# Designing a minibinder against RecX

The target is the regulatory protein RecX from Burkholderiales.

Target sequence: MASAKSKVVALLARREHSQTELRAKLLQRGYEPTEVEDAIEWATSHQFQSDERFKLSLFRRRAPTFGDRAIAAELGQHGLAGVKSLSNDDSEPQILSTEEDRAFDWIKRRQFSSLESVLGVESAVDQAQLLVLKSKVYRALSARGFEFGNIERAWRRILAEFKSNA

Starting binder sequence: SAEERRDAARAELAAREFHELVAEENPDTTGLDARPEVDYDPETRTGTVTVTRDGSEVVATLDFDLSEDD

Here is the predicted structure of the unmutated complex.
Amino acid sequence: MASAKSKVVALLARREHSQTELRAKLLQRGYEPTEVEDAIEWATSHQFQSDERFKLSLFRRRAPTFGDRAIAAELGQHGLAGVKSLSNDDSEPQILSTEEDRAFDWIKRRQFSSLESVLGVESAVDQAQLLVLKSKVYRALSARGFEFGNIERAWRRILAEFKSNA
Amino acid sequence: SAEERRDAARAELAAREFHELVAEENPDTTGLDARPEVDYDPETRTGTVTVTRDGSEVVATLDFDLSEDD
């Protein structure tokens, strides 16, 4: 069986991992706890592993489809705080999209056909259909951990975009 | 392709980190080659890093697989 350090090298080559994630994977592979901790400390001391890089990596993977509450909950499973401090960087600023912008983009990607059907008409908009679509969007984004105020602002921006395009 | 370039960069990272590990854990680095050998198959996204001494003696190997996240 390859050493825990060798396994860590292979895992980190694939993607960023949290220390919590590495520990779990190495223990599941049957490495002894002391060897696991030594490997994690070695990787961290050589900057192969970074919880800060992992947080950014996770945010980028989840942010297109999840709100900040859901992402913070997932980070919490790794024992990590949210991503606010990542924009005060060491070597290069990390500019993260806002939750409102992500909600707006999600609605555009996932609801484009429905938005065109309801809002893209020349005649008067069917208010019953619009209410049904709004409720569907709000429920979907709420289930994904988006904050209500951000959902509402994103929805208003969607409506404004269709008025300007009409 | 951009995916192939990213995978190649990841294979080189594995090679560099493993070489560093081998050098640190070996009590005698006399003749340890500065560059490991990397044998990477882009179709399977798997590979082997081989650390050598004196151009030919195998000191250590690492197998890696970029195809699975979990």
């Amino acid at each position: 069986m390859a050493s825990a350090k060798s396994k860590v090298v292979a895992l980190l080559a694939r993607r960023e991992h949290s220390q919590t994630e590495l520990r779990a994977k190495l223990l599941q592979r049957g490495y002894e706890p002391t060897e696991v901790e030594d490997a994690i400390e070695w990787a961290t001391s050589h900057q192969f592993q970074s919880d800060e890089r992992f947080k950014l990596s996770l945010f980028r993977r989840r942010a297109p489809t999840f709100g900040d509450r859901a992402i913070a909950a997932e980070l919490g499973q790794h024992g990590l705080a949210g991503v606010k401090s990542l924009s005060n960087d060491d070597s290069e600023p990390q500019i993260l999209s806002t939750e409102e912008d992500r909600a707006f983009d999600w609605i555009k990607r996932r609801q484009f056909s429905s938005l065109e059907s309801v809002l893209g008409v020349e005649s008067a908009v069917d208010q019953a259909q619009l209410l049904v679509l709004k409720s569907k969007v709000y429920r979907a984004l709420s289930a994904r951990g988006f904050e209500f105020g951000n959902i509402e602002r994103a929805w208003r921006r969607i409506l404004a975009e269709f008025k300007s395009n009409a | 392709s951009a995916e192939e370039r990213r995978d190649a960069a990841r294979a080189e990272l594995a090679a560099r980190e493993f070489h560093e590990l081998v050098a640190e854990e070996n009590p005698d680095t006399t003749g340890l080659d500065a560059r490991p050998e990397v044998d990477y198959d882009p179709e399977t996204r798997t590979g082997t890093v081989t650390v050598t001494r004196d151009g030919s003696e195998v000191v250590a190997t690492l197998d890696f697989d970029l195809s699975e996240d979990d």

All structures and binding effects described here are model predictions, not experimental measurements.

## Along the binder's first helix

Given Glu3Ile and Phe18Tyr, both in the binder's first helix, the model expects improved binding. Position 3 makes no lasting target contact, and either ring at position 18 only grazes target Ser6 and Val9. Elsewhere, binder Glu68 gains a salt bridge to target Arg14, which may help, but neither substitution can be credited alone. This mutant becomes the incumbent, the best design so far and the basis for further changes.

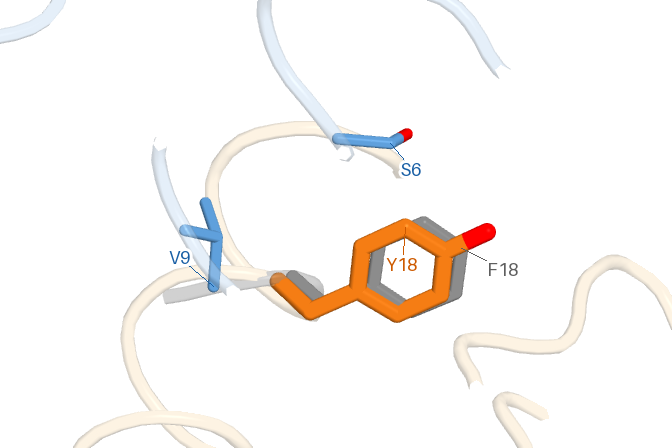
Phe18Tyr beside target Ser6 and Val9, with the old side chain in gray, the new one in orange and target residues in blue. In every panel, a dashed line is a polar contact in that particular model; a bond that most other predictions lack is treated as absent in the text.

If the binder is given Leu13Ile, it is predicted to bind about as before. Neither isomer at this helical position engages the target steadily. Binder Arg10 stops resting against target Ala13, at no apparent cost, and the incumbent stands.

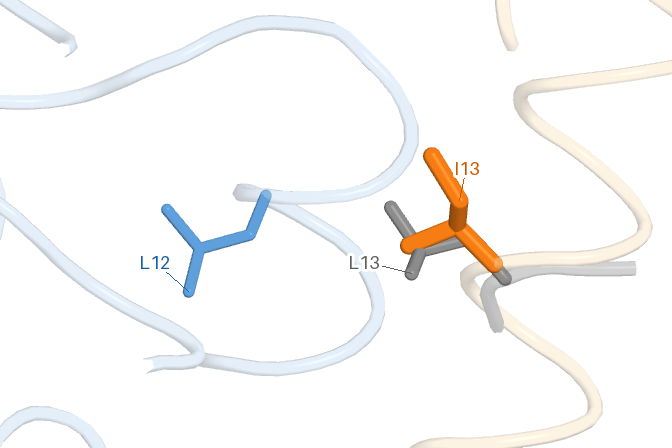
Leu13Ile near target Leu12.

As far as predicted binding goes, the pair Glu20Asn and Glu25Asn is strongly detrimental. In the incumbent, Glu20 hydrogen-bonds to target His46 and lies against His46 and Phe48, while Glu25 just reaches target Lys5. The mutant cannot be placed reliably. Asparagine is shorter, uncharged and poorly suited to helices, any of which could matter at either position.

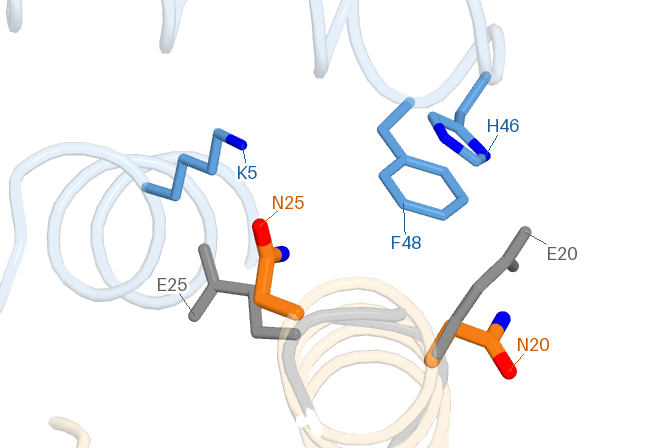
Glu20Asn and Glu25Asn, overlaid on the incumbent's pose, with target Lys5, His46 and Phe48.

Given Glu24Thr, the model expects diminished binding. Binder Glu24 hydrogen-bonds to target Trp42 and His46, and with threonine the docking becomes uncertain. A short, branched side chain probably cannot reach the ring NH groups that the carboxylate engages. Glu24 stays.

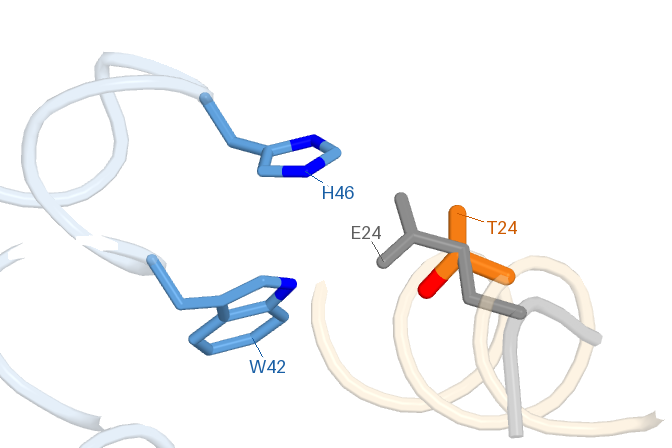
Glu24Thr with target Trp42 and His46.

With Arg10Met, the binder is expected to bind far worse. Arg10 lies against target Ala13, and the methionine mutant has no dependable pose. That modest contact hardly explains the result, since Leu13Ile loses it harmlessly. Arginine's charge or hydrogen-bonding capacity may matter in some other way.

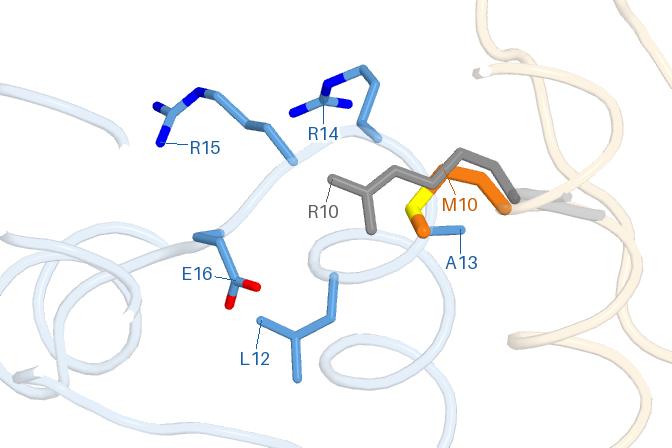
Arg10Met, overlaid on the incumbent's pose, near target Leu12, Ala13 and Arg14.

## The helix, the tail and the target's basic residues

For predicted binding, Glu25His combined with Asp70Glu is severely detrimental. Binder Asp70, which ends the C-terminal loop, forms salt bridges with target Arg14, Arg15 and Lys25, despite the nearby like charge of target Glu21. The model cannot settle on a placement for the mutant. Glutamate preserves the charge but may disturb the geometry. Alternatively, the fault may lie in losing the acid at binder position 25, beside target Lys5.

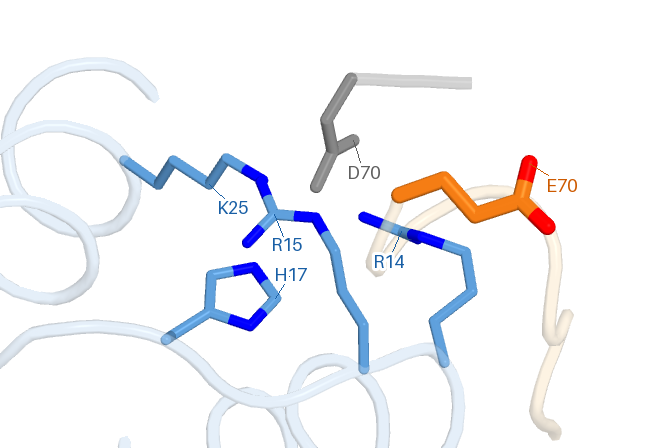
Asp70Glu, overlaid on the incumbent's pose, with target Arg14, Arg15 and Lys25.

Given Ala14Lys and Glu25Arg, the model expects greatly diminished binding. Binder Ala14 lightly touches target Val9 and Ala13, and no trustworthy arrangement emerges after the changes. Lysine may crowd that spot, while arginine brings a positive charge toward target Lys5. The two effects cannot be separated, and the incumbent is unchanged.

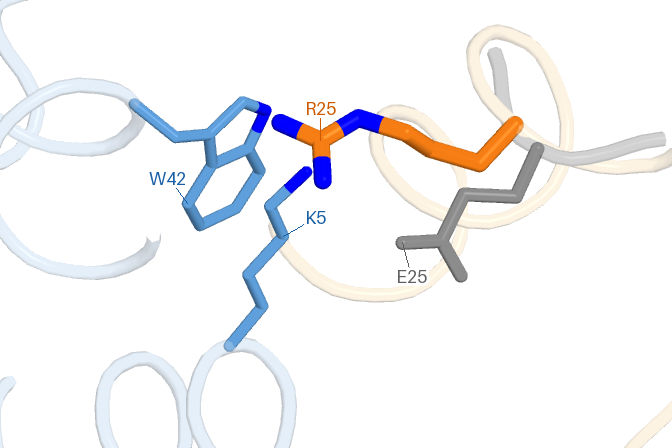
Glu25Arg, overlaid on the incumbent's pose, with target Lys5 and Trp42.

## The surface around target Val9 and Phe48

If the binder is given Glu17Arg and Glu57Arg, it will likely bind far better. Arg17, in the first helix, preserves the glutamate's packing against target Val9 and Phe48 and adds a hydrogen bond to the Phe48 backbone, although it approaches the like charge of target Arg53. Position 57, in the binder's third strand, has no persistent target contact before or after. The new bond is thus a plausible explanation, though Glu17Arg is not tested alone. Both substitutions enter the incumbent.

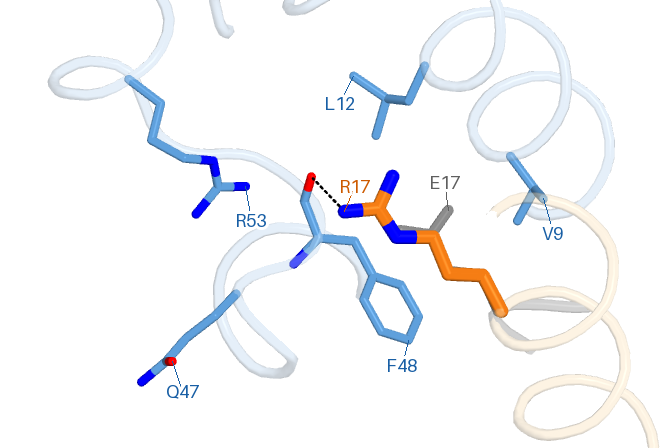
Glu17Arg with target Val9, Phe48 and Arg53.

In terms of modelled binding, Arg17Leu together with Tyr18Phe is highly detrimental. Leucine still meets target Val9 and Phe48 but cannot donate the hydrogen bond, and Phe18 skims target Ser6 and Val9 as tyrosine does. Binder Glu20 also loses its hold on target His46, and binder Leu62 leaves Val9, while binder Leu13 gains contact with target Ala13. Packing alone seems insufficient at position 17, although the reversion at position 18 may share the blame.

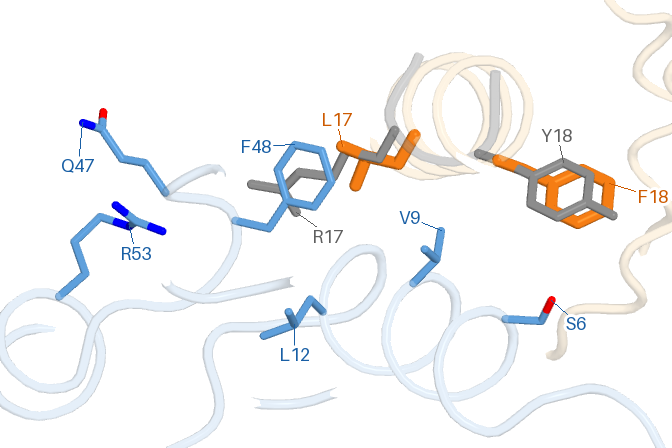
Arg17Leu and Tyr18Phe with target Ser6, Val9 and Phe48.

Given Ala14Ile and Leu21Gln, the model expects much weaker binding. Binder Leu21 nestles against target Lys5 and Trp42, and the mutant's position on the target is uncertain. Glutamine puts a polar amide where a hydrocarbon suits the indole ring and the lysine's aliphatic stem. Isoleucine adds bulk beside target Val9 and Ala13, so either change could be responsible.

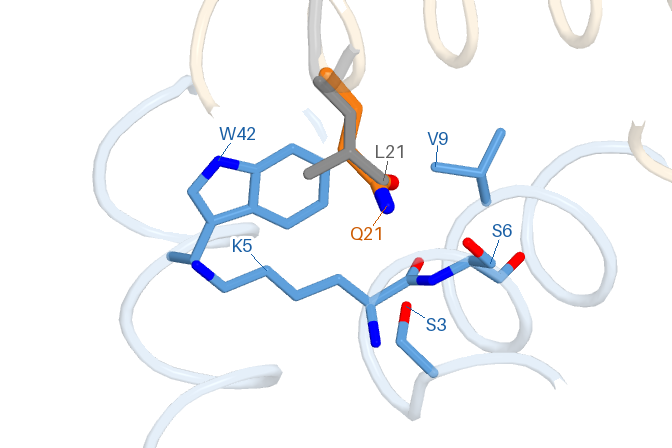
Leu21Gln, overlaid on the incumbent's pose, with target Lys5, Ser6 and Trp42.

With Ala14Phe alone, the binder will likely bind far worse. Alanine's light contact with target Val9 and Ala13 gives way to a complex that the model cannot define reliably. This substitution isolates position 14 and suggests that there is little room there, consistent with the lysine and isoleucine mutants. Alanine is retained.

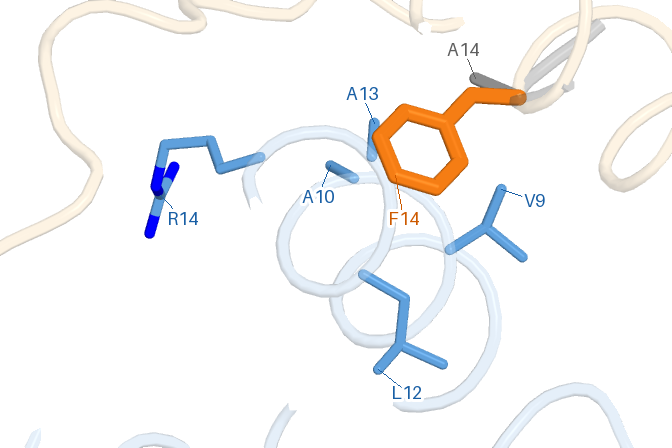
Ala14Phe, overlaid on the incumbent's pose, with target Val9, Ala10 and Ala13.

As far as binding goes, Glu20Ile is predicted to be beneficial. Isoleucine gives up the glutamate's hydrogen bond and packing with target His46 but still lies against target Phe48. Binder Asp70 also stops packing against target Arg15. A nonpolar side chain presumably suits the aromatic ring well enough to outweigh these losses, which would also fit the poor showing of the asparagine mutant. This design becomes the incumbent.

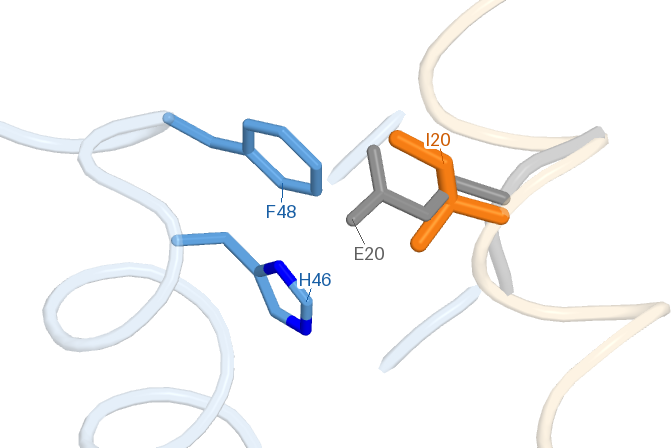
Glu20Ile with target His46 and Phe48.

Given Glu12Gln, the model expects essentially unaltered binding. Neither the acid nor the amide at this helical position makes sustained contact with the target, so the charge appears dispensable. The substitution is not carried forward.

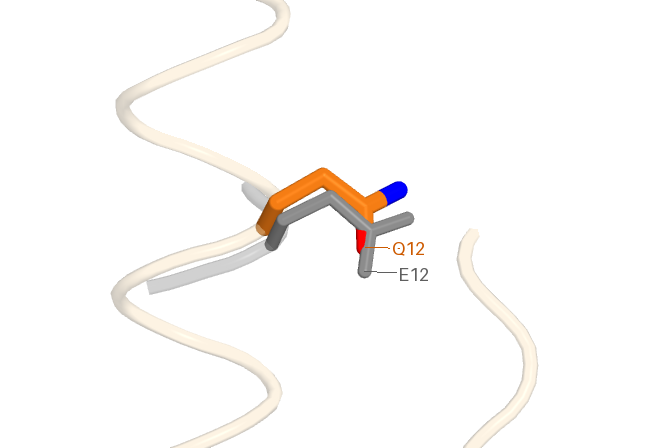
Glu12Gln, with no target residue close enough to be drawn.

## Binder position 24 and the C-terminal loop

If the binder is given Glu24Ile and Asp69Asn, it will likely bind much worse. Isoleucine cannot reproduce the hydrogen bonds to target Trp42 and His46, and asparagine removes a charge from a loop residue that only brushes target Arg14. The mutant has no well-defined docking. The threonine result makes position 24 the likelier cause, without excluding the loop.

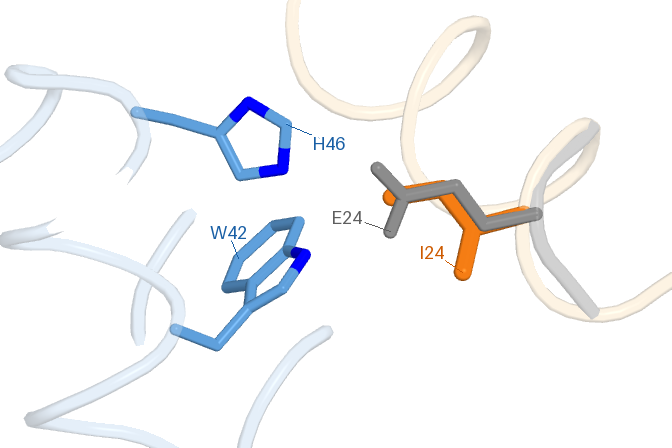
Glu24Ile, overlaid on the incumbent's pose, with target Trp42 and His46.

For predicted binding, the pair Thr46Arg and Glu68Asp is about neutral. Binder position 46, in the second strand, makes no regular target contact with either residue. Glu68 packs against target Arg14 and hydrogen-bonds to it through its own backbone, whereas Asp68 disengages, and binder Asp70 loses its salt bridges to target Arg14 and Lys25. The loop appears to compensate: binder Asp65 makes a backbone hydrogen bond to Arg14, while binder Asp69 packs on Arg14 and pairs with target Arg15. The incumbent remains.

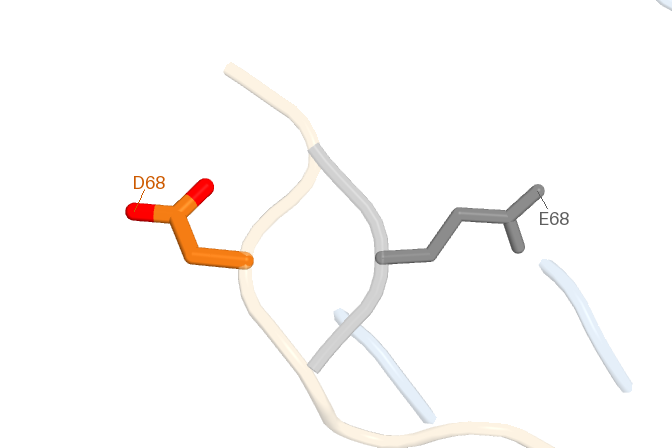
Glu68Asp, with the incumbent overlaid on the new pose and no target residue close enough to be drawn.

Given Glu24Ala and Glu68Val, the model expects sharply diminished binding. Alanine cannot hydrogen-bond to target Trp42 or His46, valine removes an acid beside target Arg14, and no reliable pose results. The loop change may contribute, but every tested replacement of binder Glu24 accompanies weaker predicted binding.

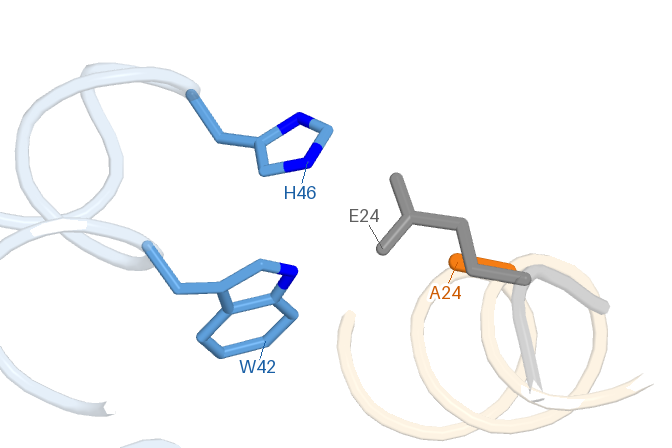
Glu24Ala, overlaid on the incumbent's pose, with target Trp42 and His46.

## The whole interface

The best design overall carries Glu3Ile, Glu17Arg, Phe18Tyr, Glu20Ile and Glu57Arg. It is predicted to bind far better than the starting binder, and its interface is modelled with confidence.

Final binder sequence: SAIERRDAARAELAARRYHILVAEENPDTTGLDARPEVDYDPETRTGTVTVTRDGSRVVATLDFDLSEDD

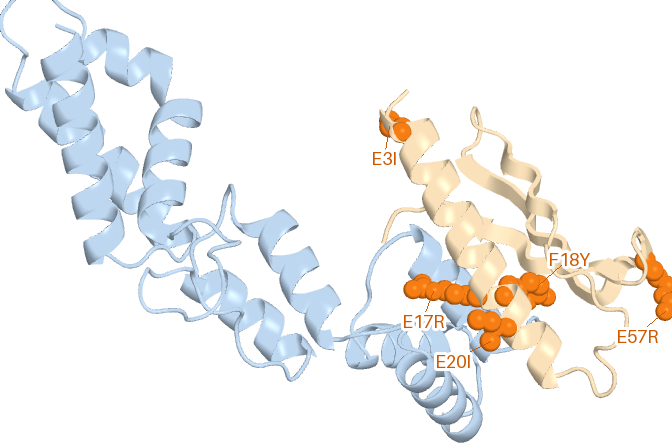
The final complex, with the target in pale blue, the binder in pale orange and side chains that differ from the start as orange spheres.

The predictions favor a helix that combines nonpolar packing with well-placed hydrogen bonds. At binder position 17 they favor arginine, which lies on target Val9 and Phe48 and reaches the Phe48 backbone. Position 20 suits a hydrophobic residue such as isoleucine against Phe48, and position 24 suits glutamate, which engages target Trp42 and His46. Binder Leu21 covers target Lys5, Ser6 and Trp42, though it is changed only as part of a pair. Binder Leu62, against target Ser6 and Val9, and Leu66, against target Ala13 and Arg14, add packing but are untested.

The binder's acidic tail complements target Arg14, Arg15 and Lys25, chiefly through Glu68 and Asp70, and seems able to exchange partners while its charge is preserved. The predictions argue against bulk at binder position 14, methionine in place of Arg10, and short or nonpolar residues at position 24. They also counsel caution over removing binder Glu25, although that evidence comes entirely from double mutants.